# Editing a minibinder against a bacterial uroporphyrinogen decarboxylase domain

The target was a bacterial protein containing a uroporphyrinogen decarboxylase (URO-D) domain: MEPFLRYTQLRGLERAMLDLVEKPDIVDYCLEQIFQLYYRITMGIFDEIGNKVLLTMVAEDLGSQETLLFSPDTIRKFLLPRMKKMMGLAHENGSWVITHSDGAIRDIIPDLIDCGMDVLNPVQWRCKGMDRKLLKQDFGNKICFHGAMDNQYTMPFGTVDQVKQEVIDNIRILGENGGYFLGPCHNLQSITPPENIVAMYETAYENGWY

The starting design was a 69-residue minibinder: SFFFRPKSKDELRALSIDFLSLEDPDNDVRLVIIRDGDDLYIFLAGNPAKLSPYQKDIIRRVLDIFSRR

The binder's first strand ran along target residues Phe181 to Leu188. Its opening loop and first helix lay near the target's Leu54 and Trp96, and its second helix covered the target helix from Pro194 to Tyr205.

All structures and effects here were computed rather than measured, with each effect based on how a structure prediction model rated the interface. Each mutant was made from, and compared with, the best design so far, called the template. Edited residues always belong to the binder.

## 1. Tyr54 to Val

Tyr54, in the second helix, rested on target Ser190 and Pro194 and hydrogen-bonded to the Thr192 backbone. The Val variant was predicted to lose affinity and was dropped. Valine only grazed Pro194, probably being too short to reach the neighboring target loop.

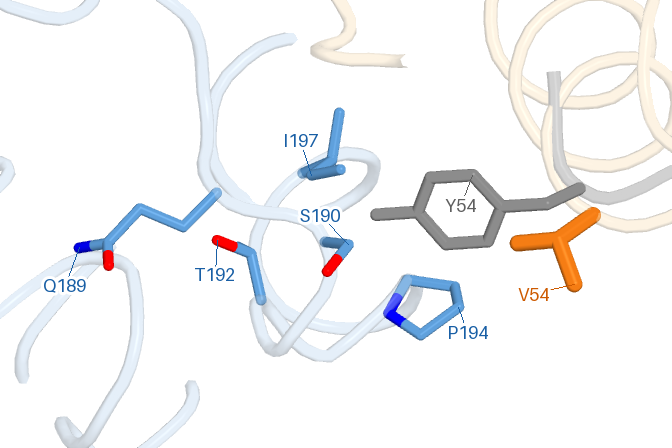
Tyr54 to Val near target Ser190, Thr192 and Pro194, with the old side chain gray, the new one orange and target residues blue. Only one of the repeated predictions is pictured each time, with dashes for its possible hydrogen bonds; the description keeps to bonds found in a majority of the models.

## 2. Arg5 to Val

Arg5, in the opening loop, hydrogen-bonded to the backbones of target Gly50, Val53, Asn93 and Gly94. With valine there, predicted binding was better, and this mutant became the template. Val5 gave up those bonds and sat against target Lys52 and Leu54. A compact nonpolar group may suit this spot better than a long, flexible, charged one.

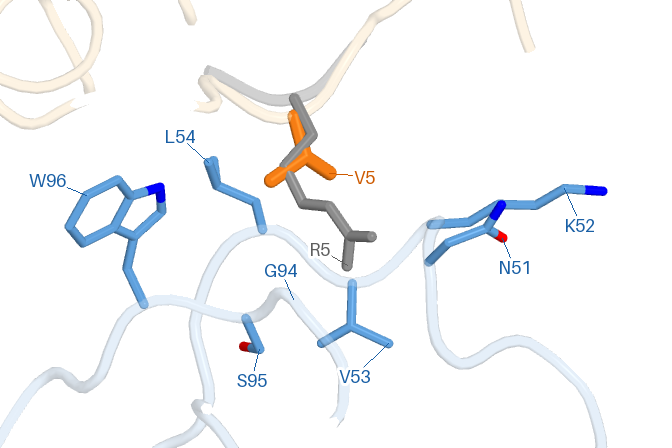
Arg5 to Val beside target Lys52, Leu54 and Gly94.

## 3. Ser21 to Pro

Ser21, in the first strand, touched target Asn187 and paired its backbone with Leu188. Placed in the template, proline shifted predicted binding sharply for the worse and was not kept. It preserved both interactions and added target Pro184, so its own contacts did not explain the loss. Elsewhere, binder Ser16 left target Tyr210, and binder Ile65 left Tyr201.

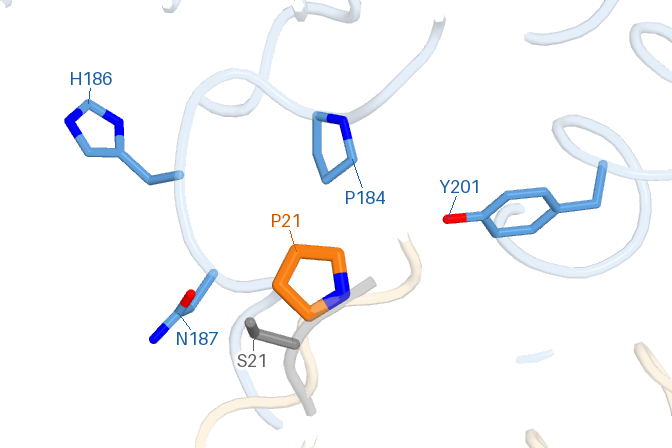
Ser21 to Pro beside target Pro184 and Asn187.

## 4. Pro6 to Trp, Leu12 to Met, Asp18 to Glu and Tyr54 to Thr

Pro6 touched target Leu54 and made a backbone hydrogen bond to Trp96, while Leu12 nestled against target Trp96, Cys144 and Phe181. Asp18 lay on target Tyr201, and Tyr54 on Ser190 and Pro194. Modeled together, the edits appeared to impair binding severely, and the template stood.

The binder shifted. Trp6 and Met12 engaged only target Trp96, Glu18 stayed on Tyr201, and Thr54 just brushed Pro194. Threonine echoed valine's short reach, but no single edit could be blamed.

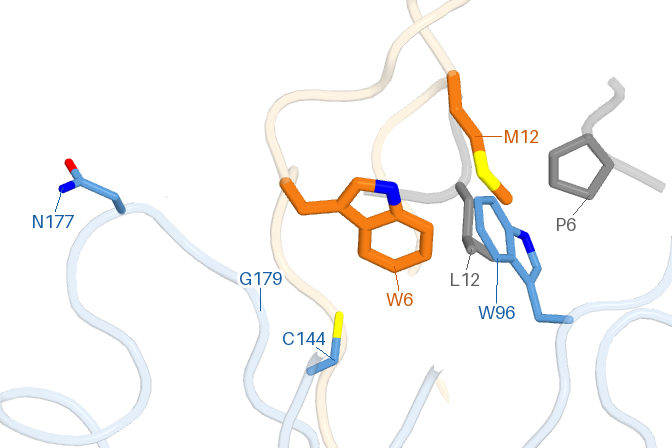
Leu12 to Met and Pro6 to Trp with target Trp96 and Cys144, the old binder overlaid on the new pose.

## 5. Asp18 to Arg, Leu20 to Gly, Glu23 to Arg and Ile65 to Val

Asp18 and Leu20 both touched target Tyr201. Glu23 paired its backbone with target Leu188, and Ile65, in the second helix, met target Tyr201, Glu202 and Tyr205. This mutant was predicted to bind far more weakly and was discarded. The model could not place it reliably. Two charge reversals and two trimmed hydrophobic side chains offered several possible causes.

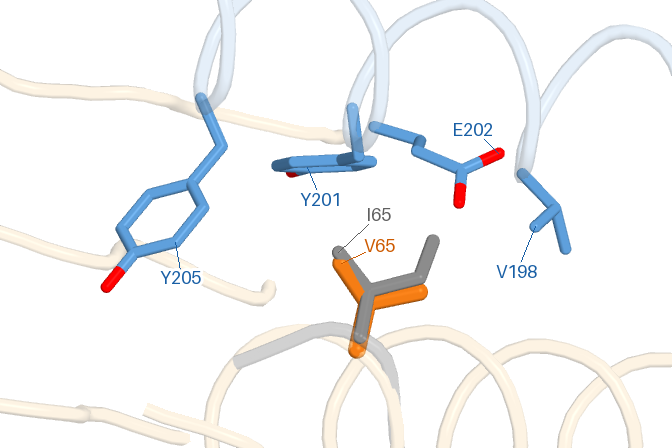
Ile65 to Val with target Tyr201, Glu202 and Tyr205.

## 6. Leu12 to Met and Ile17 to Tyr

Leu12, in the first helix, and Ile17, in the first strand, both leaned on target Phe181. The double variant lost much of its predicted affinity and was set aside. Met12 kept leucine's partners and added target Val119, whereas Tyr17 traded Phe181 for Ala204. The ring may have been too bulky for isoleucine's place, though methionine could also have contributed.

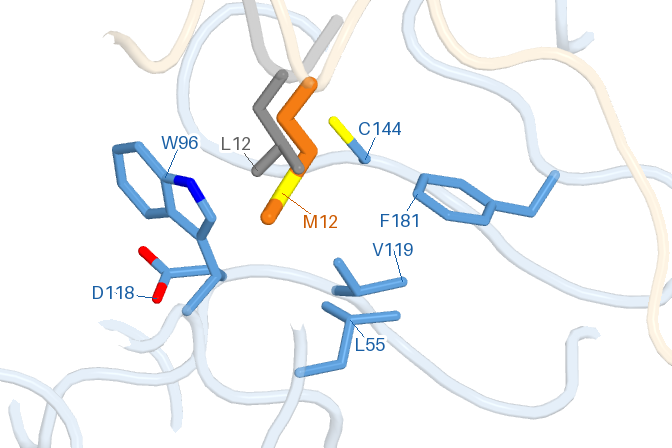
Leu12 to Met among target Trp96, Val119, Cys144 and Phe181.

## 7. Ile17 to Leu

This edit swapped the side chain against target Phe181 for its isomer. Binding was expected to be much poorer, so isoleucine stayed. Leu17 still touched Phe181, leaving the contacts with no explanation to offer. Isoleucine branches next to the backbone, which favors strands, and neither leucine nor tyrosine shares that shape.

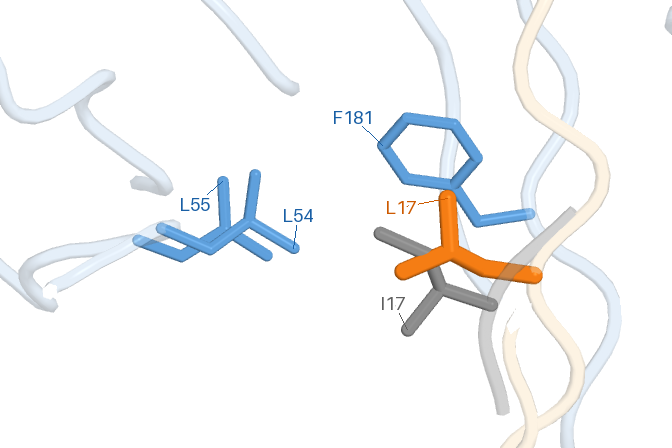
Ile17 to Leu beside target Leu54, Leu55 and Phe181.

## 8. Leu22 to Ala

Leu22 closed the first strand, lying against target Leu188. Alanine shifted predicted binding very unfavorably and was not adopted. The binder moved, Ala22 met target Ser190 instead, and binder Tyr54 lost its hold on that serine. The leucine pair probably helped fix this end of the strand.

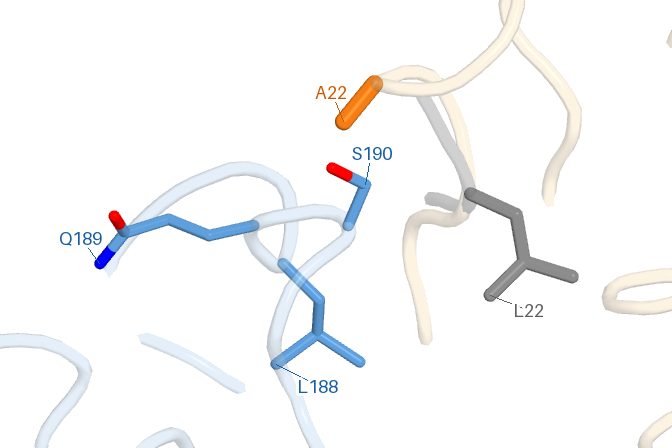
Leu22 to Ala near target Leu188 and Ser190, the old binder overlaid on the new pose.

## 9. Leu12 to Ala

Leu12 filled the hydrophobic patch formed by target Trp96, Cys144 and Phe181. In the model, alanine appeared to weaken binding greatly, and the template was unchanged. The binder slid until Ala12 only skimmed target Tyr210, and binder Pro6 lost target Leu54 and Trp96. A methyl group was likely too small to anchor the helix.

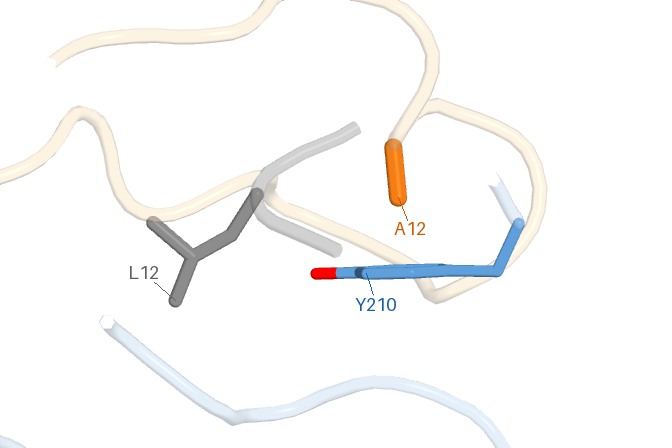
Leu12 to Ala with target Tyr210, the old binder overlaid on the new pose.

## 10. Phe19 to Ile and Tyr54 to Trp

Phe19, midway along the first strand, lay on target His146, while Tyr54 covered target Ser190 and Pro194 and bonded to the Thr192 backbone. This mutant was predicted to bind more strongly and became the template.

Ile19 made only glancing contacts, but Trp54 kept tyrosine's interactions and added target Leu188 and Gln189. Binder Asp18 and Glu23 gained hydrogen bonds to target Tyr210 and Gln189, respectively. The broader ring was a plausible contributor, although neither edit was tested alone.

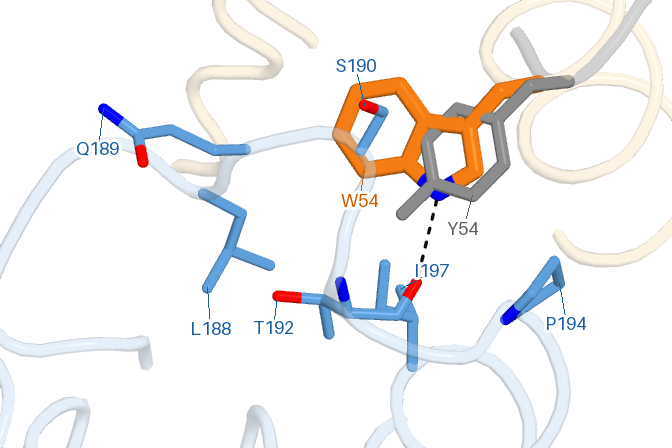
Tyr54 to Trp against target Leu188, Gln189, Ser190 and Pro194.

## 11. Leu15 to Gln, Arg35 to Gln, Trp54 to Glu and Phe66 to Met

Leu15 lightly touched target Leu54 and Phe181, and Arg35, in the second strand, bonded to the target's Trp209 backbone. Trp54 covered its loop, and Phe66 met target Tyr201, Tyr205 and Tyr210. The variant suffered a large predicted loss of affinity and was dropped. No trustworthy bound arrangement emerged. Removing two aromatic rings may have mattered, but the four effects could not be separated.

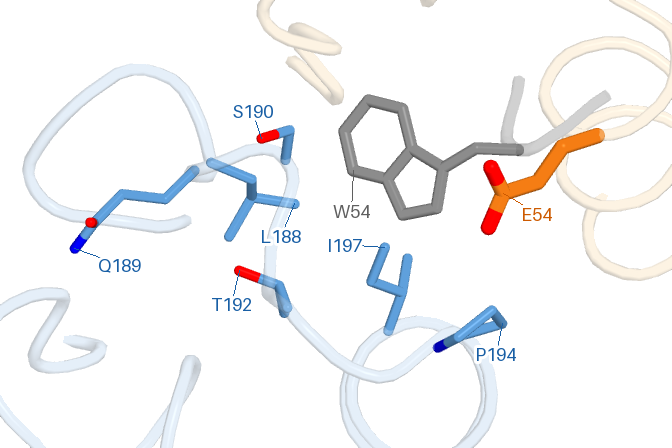
Trp54 to Glu with target Leu188, Gln189, Ser190 and Pro194.

## 12. Arg61 to Phe

Arg61, in the second helix, lay across target Val198. With phenylalanine, predicted binding was far poorer, so arginine remained. Phe61 still reached Val198, but the binder shifted and its Asp18 lost target Tyr210. With the target's acidic Glu195 nearby, a flexible, positive side chain may fit better than a rigid ring.

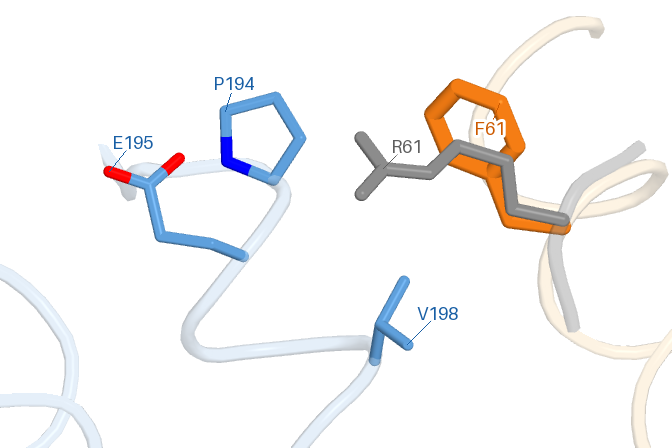
Arg61 to Phe near target Glu195 and Val198.

## 13. Asp18 to Asn

Asp18 touched target Leu182, Tyr201 and Tyr210, hydrogen-bonding to the last. Asparagine shifted predicted binding favorably and joined the template. Asn18 stayed on Tyr201 and bonded to the target's Trp209 backbone. A neutral amide is probably easier to bury among these rings than a carboxylate, and it can donate hydrogen bonds. The longer, charged Glu and Arg had appeared only in combinations that fared badly.

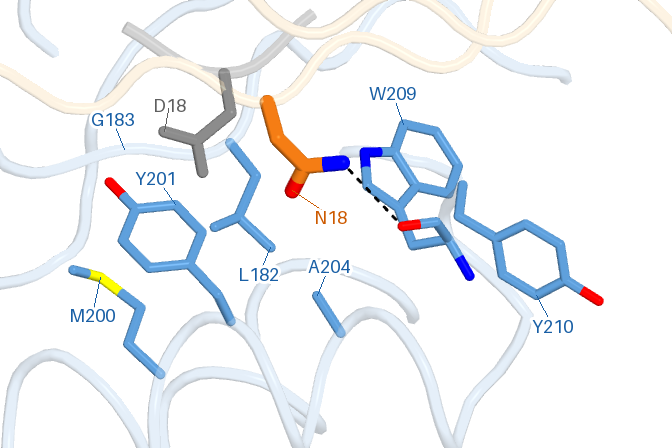
Asp18 to Asn among target Leu182, Tyr201, Trp209 and Tyr210.

## 14. Phe2 to Glu, Ser16 to Ile, Ile19 to His and Ser21 to Pro

Phe2 had no lasting target contact, and Ser16 bonded to the backbone of target Tyr210. Ile19 touched target Phe181, and Ser21 touched Asn187. Modeled as a set, the edits appeared to enhance binding, and all were carried forward.

Glu2 grazed target Lys52, Ile16 lay against Trp209 and Tyr210, and His19 both touched and hydrogen-bonded to His146. Pro21 made the same contacts as in mutant 3, where it had fared badly alone. Its effect may have depended on its neighbors, or the other edits may have outweighed it.

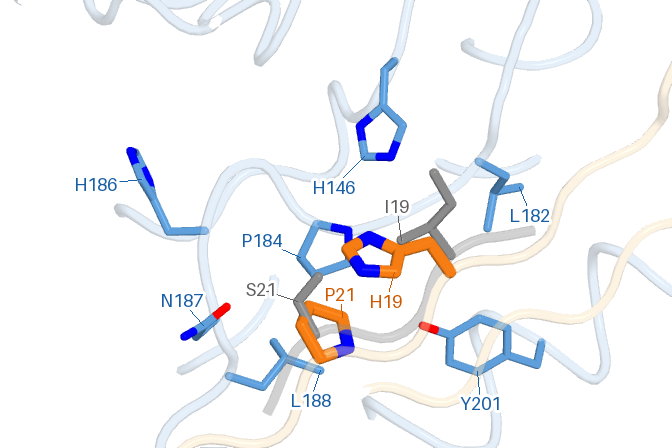
Ile19 to His and Ser21 to Pro with target His146, Pro184 and Asn187.

## 15. Leu22 to Tyr and Ile65 to Leu

Leu22 rested on target Leu188, and Ile65 on target Tyr201, Glu202 and Tyr205. This mutant was predicted to bind much more weakly and was not kept. The model found no dependable placement for it. Either edit might have spoiled a close hydrophobic fit.

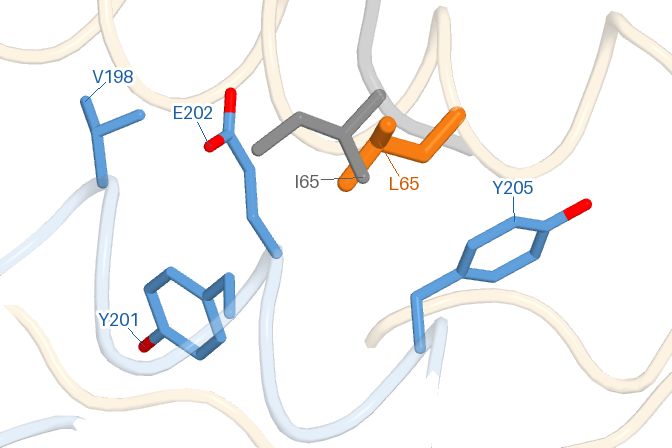
Ile65 to Leu with target Tyr201, Glu202 and Tyr205.

## What this target wants

The best design was mutant 14: SEFFVPKSKDELRALIINHLPLEDPDNDVRLVIIRDGDDLYIFLAGNPAKLSPWQKDIIRRVLDIFSRR

It differed from the start at Glu2, Val5, Ile16, Asn18, His19, Pro21 and Trp54. Its interface was modeled with confidence, and its predicted binding was far better than the starting design's.

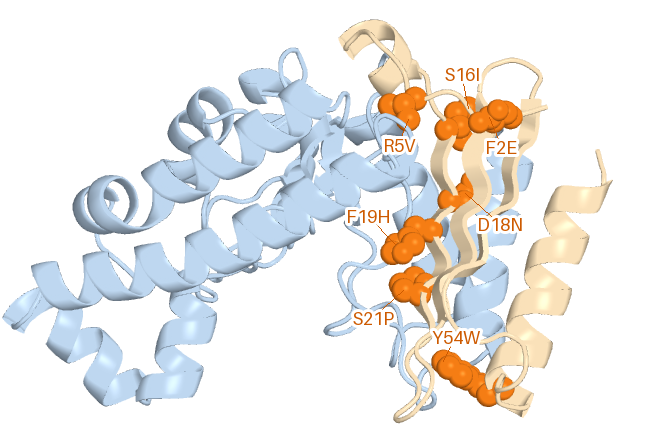
The final complex, with the target pale blue, the binder pale orange and side chains that differ from the start as orange spheres.

The predictions favored a strand paired with the backbone of target Leu182 and Leu188 and held by well-fitted hydrophobic side chains: binder Leu12 on the Trp96 patch, Ile17 on Phe181 and Leu22 on Leu188. They also favored a small nonpolar residue at binder position 5 and a neutral amide at 18. Ile16 against target Trp209 and Tyr210, and His19 against His146, were supported only as part of a group.

On the binder's second helix, the predictions favored a large aromatic at 54 and arginine at 61, which ended up in a salt bridge with target Glu195. Ile65 and Phe66 covered target Tyr201 and Tyr205, though neither was edited alone.

The computed results argued against shrinking binder positions 12, 22 or 54, putting phenylalanine at 61, or introducing Pro21 by itself. At position 17, even exchanging isoleucine for leucine carried a large predicted cost.